# Designing an antibody Fv against a CR-type domain

The target is a CR-type domain-containing protein from a candidate division Zixibacteria bacterium, possibly a single domain of it. The binding site lies almost entirely in loops that mix charged, polar and hydrophobic side chains.

Target sequence: MAMKIEIVERSGNAVVVECGSCRGTGESRHKRFCKACNGTGHVTLMCESEEIPIVSCSSCHGTGESQELVYCRACQGVGVVPAYGKYKIRKVERVD

Starting Fv: VH: QVQLQESGPGLVKPSETLSLTCTVSGGSISNYIWSWIRQPPGKGLEWIGYIIGNGKTKYNPSLRSRVTISVDTSKNQFSLKLSSVTAADTAVYYCARVLNDAESRGDGFDIWGQGTMVTVSS VL: DIQMTQSPSSLSASVGDRVTITCQASQDIYKYLNWYQQKPGKAPKLLIYDASNLQTGVPSRFSGSGSGTDFTFTISSLQPEDIATYYCQQGYSAPLTFGLGTKVDIK

Predicted complex (target, then binder):
């Protein structure tokens, strides 16, 4: 079963999503902060164009891990990706 | 071009509070995890703790009862307070940025300040 | 806490020699072991992260290997500018911990 996709905000080419590796908590195992989101619980996907759908990462099925304690290379731990096109991940501080 | 600079008093009396500030230039403090690390003279390195831009912290349990790390995003600074100091707290204090590579899960430190010596003496 | 045992504590070698330093973790840390160089009066400099990844701008004569509990740092051909103390550090579990260092000198 694919992980639920949590889109927090979409503005033009930028889509803020909940971090899949930590499920939005910003916390990791072993008493550290989640490195996929730099502890914030969210990341911004900088897509090629507006309105590109966000889908579950097919390699990790939304978990952000390819195996225990290893980030999924395809999504860099985020668990979701744009359906097509190149993109960049931006780890920005969210309002809290 | 991110640079870190420690500042604060180099001499602190026993039982008082050591207070240091790290100023981050060339990048936003909100985008990374930031750490304090110390090194007693002639000895190895000890991790003190780290902080993210929203103020959440994690501390070394050996120091947790005496340590406060805080962040001021408007000044692009984070700071260290260590209370009730003794001679054992004499060290060079570094601020550092936690490495964030796309695939790396581990915590390392890719950018360091030059360090500031703090001596605890009466 | 994870203890890092580094050896040797010091060594002297000639320019051009292969230098090998080892680091042992008190428990499995997978690949999450980093290596730093520290010259006198300077901050540590990250050389290698996650056991074997060379940090940007670091000369290729530096390398690392290992996983689990046993890790090796190698300088393939020692240069005069490599005189320093080298530290390993586990990045797997807080509190983050360092080895005691290996002082490298040229004879």

Numbering is sequential along each chain. Binder residues are marked VH or VL, and unmarked residues belong to the target. All structures and binding effects here are computed, and only experiments could confirm them.

## The heavy-chain loops

What do VH N31D, K56R and R105M together do to the starting design?

Prediction: They are predicted to stabilize the complex, and this mutant becomes the running best. VH D31 keeps a backbone hydrogen bond to N38. VH R56 still lies against F33, adding a salt bridge to E27 and a hydrogen bond to the G39 backbone. VH M105 gives up a salt bridge to E65 but stays against L69 and Y71, and removes a positive charge from beside R29. Both the new bonds and reduced repulsion may contribute.

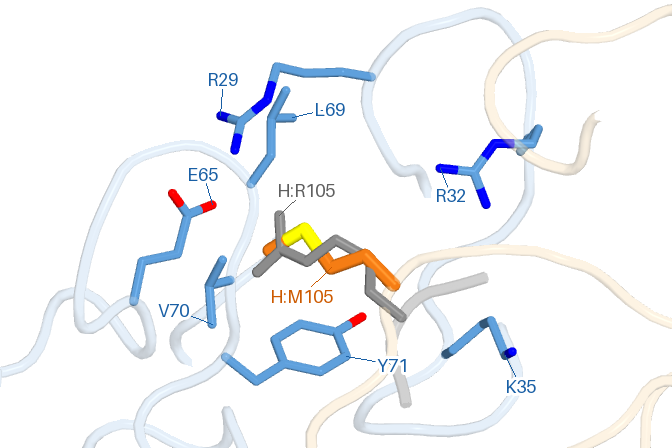
VH R105M, with the old side chain gray, the new one orange, and target residues including R29, E65 and Y71 blue. Each close-up shows one of several predicted models, with close polar atoms joined by dashes; some don't hold up in repeat predictions, and the text doesn't count them.

How does shortening an acid in CDR-H3, with VH E103D, affect the complex?

Prediction: Modelled binding is about the same, so the running best stands. Glutamate rests against R73 and forms a salt bridge with it, whereas aspartate only grazes Y71 and R73. That salt bridge seems to be worth little.

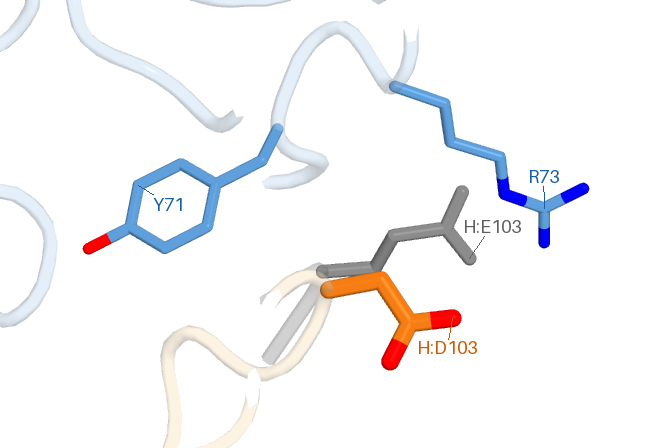
VH E103D beside Y71 and R73.

What follows from VH I52F in CDR-H2?

Prediction: Predicted binding is much weaker, and isoleucine stays. It fits against F33 and G39, where a rigid ring may lack room. The mutant cannot be placed reliably on the target, so crowding is only an inference.

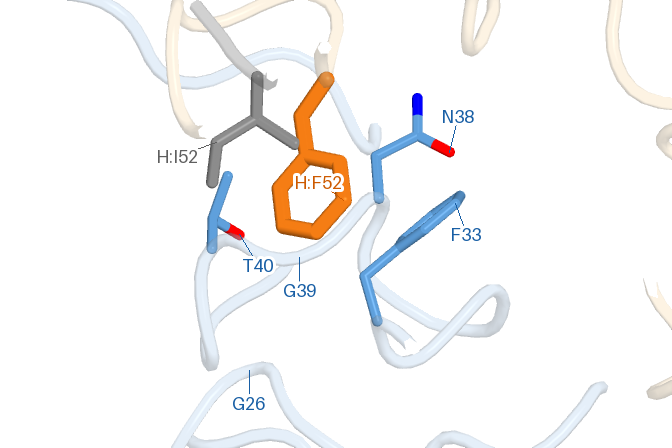
VH I52F near F33, N38, G39 and T40.

How does the complex respond to VH A102I?

Prediction: Computed stability is essentially unchanged, and the replacement is not kept. Isoleucine meets Q76 as alanine does. VH M105 gains contact with V70 and VL S93 bonds to the H30 backbone, with no evident net benefit.

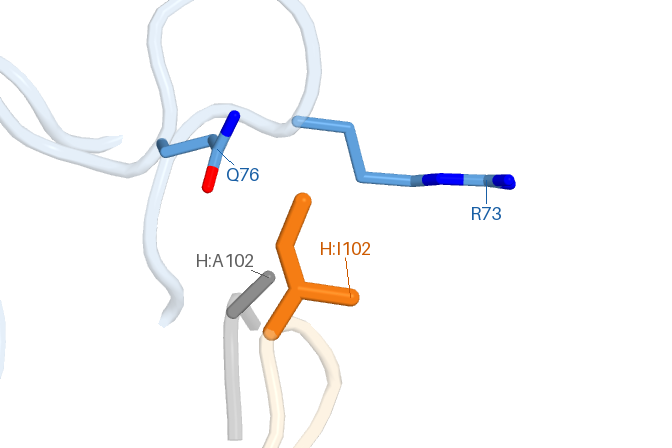
VH A102I beside R73 and Q76.

What is the effect of combining VH I33E, E103D and S104A?

Prediction: The combination is predicted to destabilize the complex greatly and is dropped. No dependable binding arrangement emerges. VH E103D is neutral alone, and VH S104 only skims K35 and Y71. The likeliest suspect is VH I33E, which puts a charge where a hydrophobic side chain covers F33 and N38, though it is not tested alone.

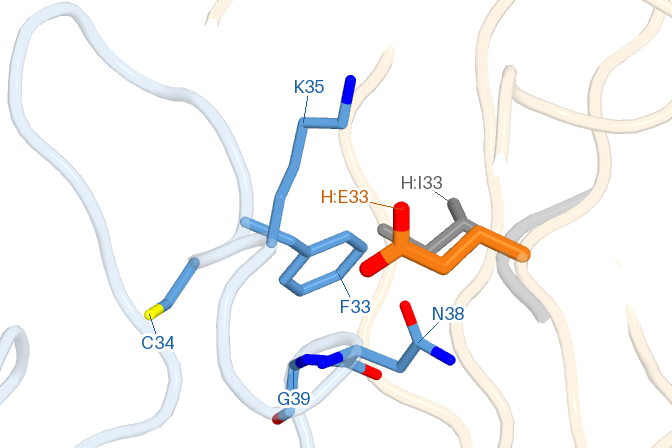
VH I33E, laid onto the earlier design's pose, near F33, K35 and N38.

## Around target R32

How does a mutant with VH Y32D, N54G and D107E compare with the running best?

Prediction: Its predicted binding is far weaker, and it is discarded. In the running best, VH Y32 and VH N54 only brush N38 and E93, respectively, while VH D107 forms a salt bridge with R32. A longer acid might misalign that pair, but the mutant's placement is uncertain and any of the replacements could be responsible.

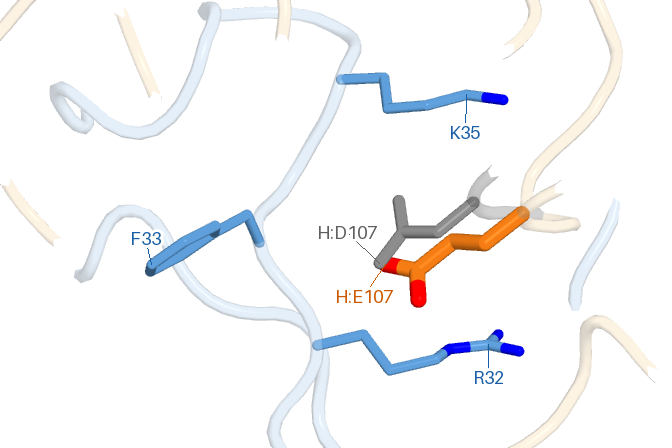
VH D107E with R32, F33 and K35.

What happens when VH Y32L accompanies VL G91L and VL L96Y?

Prediction: The complex is predicted to be greatly destabilized, so none is retained. Beforehand, VL G91 bonds to R32 through its backbone, VL L96 just reaches R32, and VH Y32 hardly meets N38. Larger light-chain side chains could crowd R32, although there is no trustworthy mutant structure to check this against.

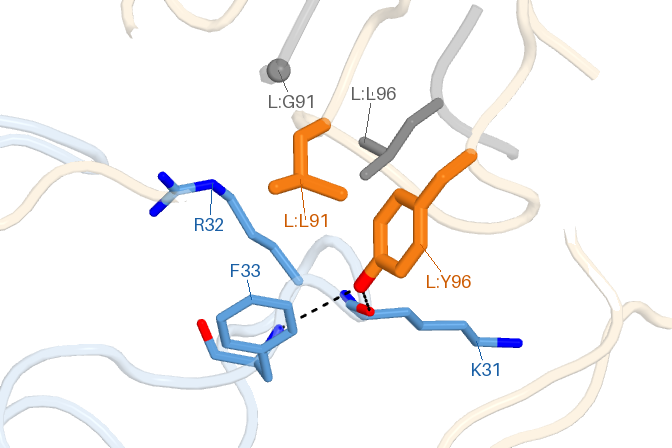
VL G91L and VL L96Y near K31, R32 and F33.

## CDR-H3 and the surface around target Y71

What does removing a methyl group, with VH A102G, do?

Prediction: Predicted binding is stronger, making this the running best. Glycine loses most of alanine's contact with Q76, but its neighbours gain. VH E103 forms a backbone-to-backbone hydrogen bond with Y71, the VH S104 backbone bonds to K35, and VH M105 reaches V70. Since isoleucine here is neutral, glycine's backbone freedom is a likelier explanation than size alone.

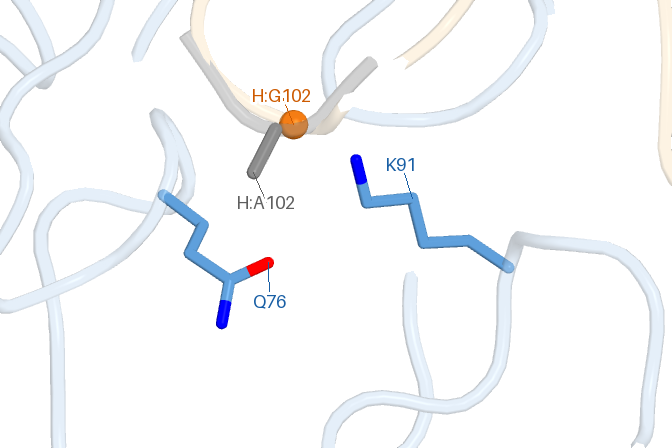
VH A102G with Q76 and K91.

How do VH D31G, N100D and M105P act together?

Prediction: They are predicted to destabilize the complex and are left behind. VH G31 keeps the backbone bond to N38 and adds one to E93. VH D100 trades hydrogen bonds with K35 and N38 for a salt bridge to K91. VH P105 still meets R32 and Y71 but loses E65, L69 and V70, and the backbone bond between VH E103 and Y71 disappears. Lost packing and a stiffer loop may outweigh the new polar contacts.

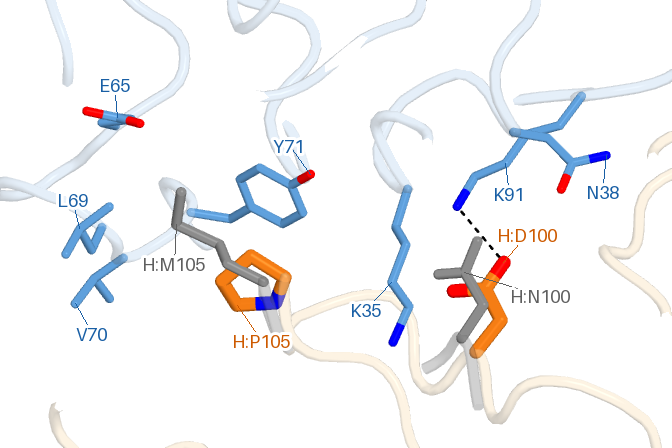
VH M105P and VH N100D with K35, N38, E65, L69, V70, Y71 and K91.

## CDR-H2 and its neighbours around target F33

What results from VH S28G, R56S and D107P?

Prediction: Much weaker binding is predicted, and the running best is unchanged. VH S28 has no steady target contact to lose. Serine, however, is probably too short to span E27, F33 and G39 as VH R56 does, and proline lacks the charge that pairs VH D107 with R32. These remain inferences, because the mutant's position on the target is unresolved.

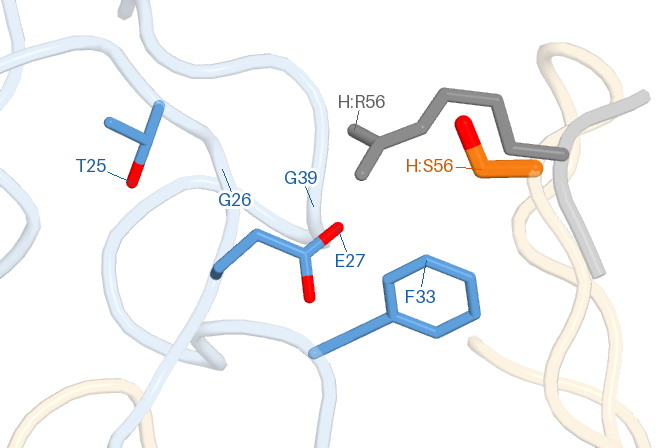
VH R56S, laid onto the earlier design's pose, near E27, F33 and G39.

How does a mutant carrying VH I52V, R56Y and D107W fare?

Prediction: Its predicted binding is far weaker, and it is not kept. VH V52 no longer reaches G39, VH Y56 retains only F33, and VH W107 exchanges the R32 salt bridge for contact with F33 and K35. The Fv shifts, and VH Y50 loses its hold on F33. The added aromatic surface apparently cannot make up for the combined losses.

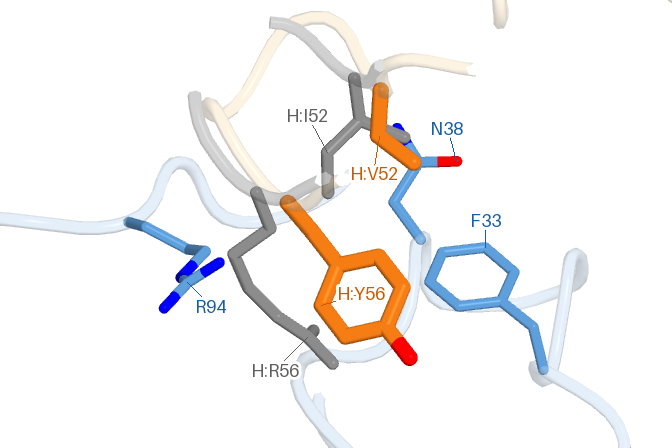
VH R56Y and VH I52V, with the old binder laid onto the new pose, near F33, N38 and R94.

What do VH I33V, R56K and G106Q do as a set?

Prediction: The set is predicted to destabilize the complex severely and is rejected. VH V33 still meets F33, and VH Q106 keeps the backbone bond to K35. VH K56 holds F33 and G39 but loses the E27 salt bridge. Hydrogen bonds from VH Y50, VH N100 and VH S104 also vanish, despite gains elsewhere. Replacing glycine may strain CDR-H3, but the individual effects cannot be separated.

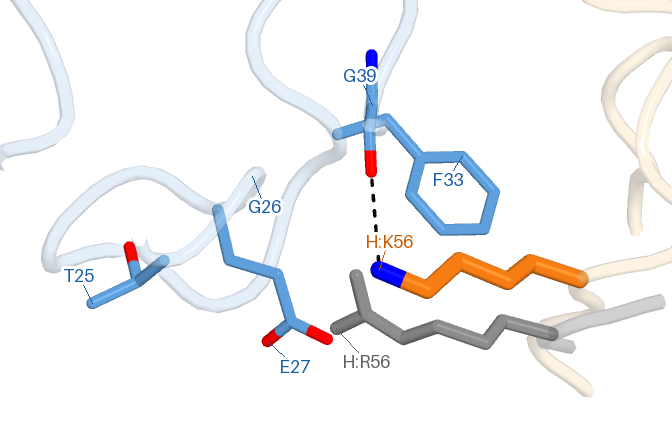
VH R56K near E27, F33 and G39.

What is the effect of VH K58Q?

Prediction: Predicted binding is weaker, so lysine remains. Glutamine stays against R32 and F33 but loses the E27 salt bridge and the contact with K31. This suggests that a long, positive side chain suits the position.

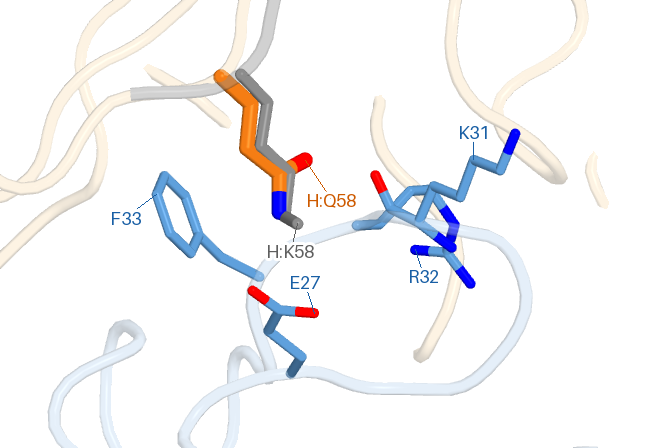
VH K58Q with E27, K31, R32 and F33.

## CDR-H3 beside target R73

How does exchanging an acid for a branched hydrophobic residue, VH E103V, change the complex?

Prediction: The replacement is predicted to stabilize it and joins the running best. Valine gives up the R73 salt bridge but keeps contact with V70 and R73 and the backbone bond to Y71. Nearby, VH V98 now meets K35 and VH N100 rests against K91. Together with the neutral aspartate mutant, this suggests that packing and backbone placement matter more here than charge.

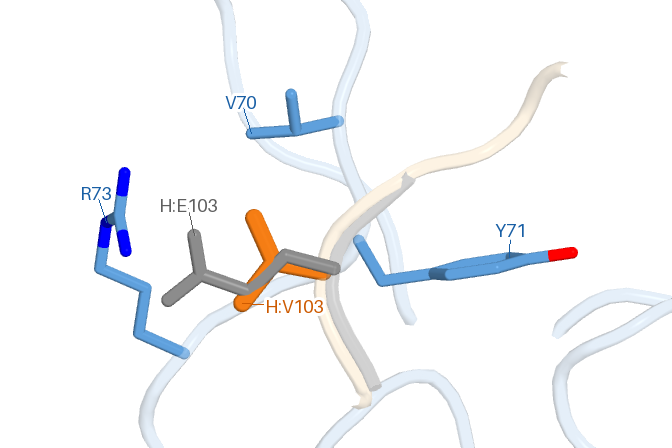
VH E103V with V70, Y71 and R73.

## CDR-H2 facing target E27 and F33

What does an aromatic ring introduced by VH T57F do?

Prediction: Expected binding is about the same, and threonine is kept. Both residues make only glancing contact with F33, so the ring appears to add no useful interface.

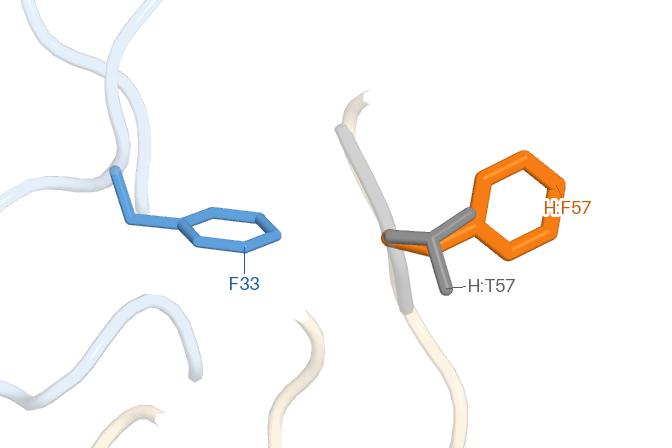
VH T57F beside F33.

What does VH R56Y do on its own?

Prediction: It is predicted to destabilize the complex greatly, and arginine stays. Tyrosine lies against F33 but loses the E27 salt bridge and the bond to the G39 backbone. Farther away, VH D31 loses a salt bridge with R90, VH V98 its contact with K35, and VH N100 a hydrogen bond to K91. Arginine's polar contacts may therefore help seat the whole Fv.

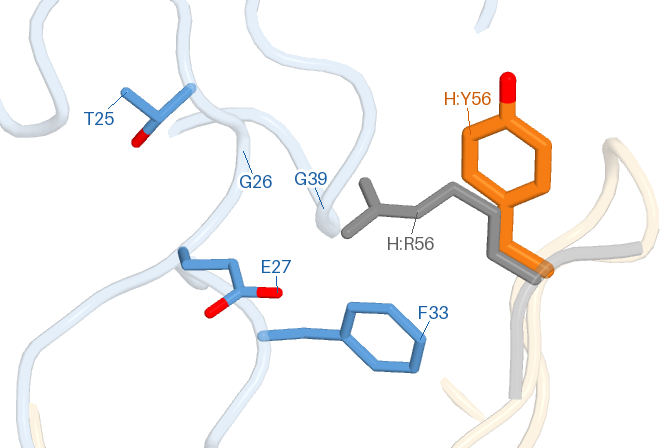
VH R56Y near E27, F33 and G39.

How does the polar replacement VH T57Q compare with the running best?

Prediction: No appreciable change in binding is predicted, and it is not adopted. Glutamine, like threonine, scarcely reaches F33. With phenylalanine also neutral, this side chain probably contributes little.

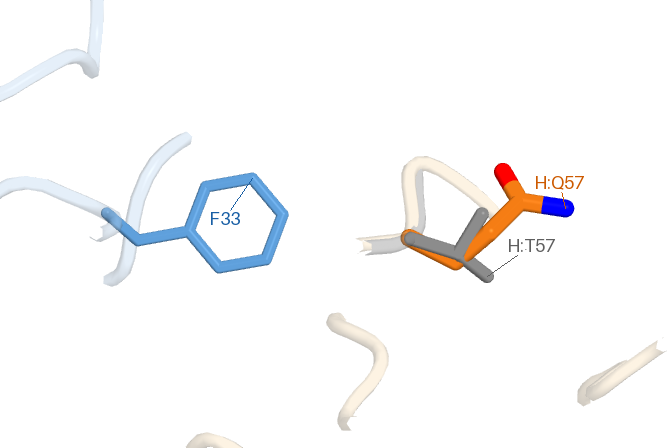
VH T57Q beside F33.

## The whole interface

The overall best design carries VH N31D, K56R, A102G, E103V and R105M, with VL unchanged. Its predicted binding is much stronger than the starting design's, and its interface is modelled with confidence.

Final Fv: VH: QVQLQESGPGLVKPSETLSLTCTVSGGSISDYIWSWIRQPPGKGLEWIGYIIGNGRTKYNPSLRSRVTISVDTSKNQFSLKLSSVTAADTAVYYCARVLNDGVSMGDGFDIWGQGTMVTVSS VL: DIQMTQSPSSLSASVGDRVTITCQASQDIYKYLNWYQQKPGKAPKLLIYDASNLQTGVPSRFSGSGSGTDFTFTISSLQPEDIATYYCQQGYSAPLTFGLGTKVDIK

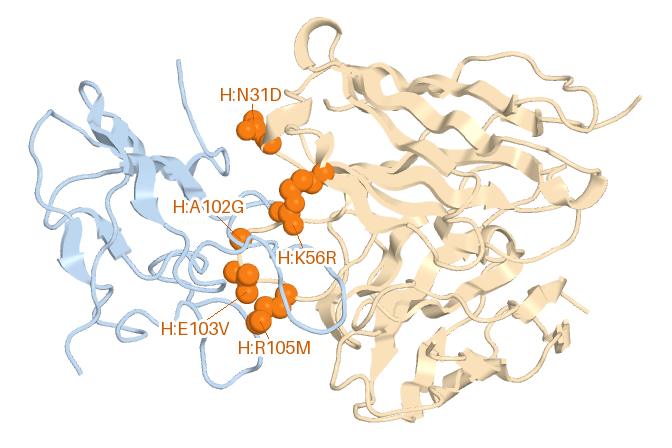
The whole final complex, with the target pale blue, the binder pale orange, and side chains that differ from the start as orange spheres.

Around F33, the predictions favor a close hydrophobic fit from VH I33, VH Y50 and VH I52, flanked by VH R56 and VH K58, whose long positive side chains pair with E27. Single replacements support VH positions 52, 56 and 58 most directly, while VH 57 tolerates both alternatives tried.

In CDR-H3, they favor glycine at VH 102 and a compact hydrophobic residue at VH 103. Less certainly, because these positions change only in combinations, they favor asparagine at VH 100 for hydrogen bonding, a flexible uncharged side chain at VH 105, glycine at VH 106, and aspartate at VH 107 against R32. Around this core, VH D31 pairs with R90, VL Y30, K31 and Y32 meet target E68 and L69, and VL positions 91 to 94 hold target H30 to R32.

The predictions argue against an aromatic ring at VH 52 or VH 56 and against removing the charge at VH 58. More tentatively, they disfavor an acid at VH 33, proline at VH 105 or VH 107, and added light-chain bulk near R32. Each salt bridge needs its own judgment: those to E27 appear valuable, whereas the one to R73 appears dispensable.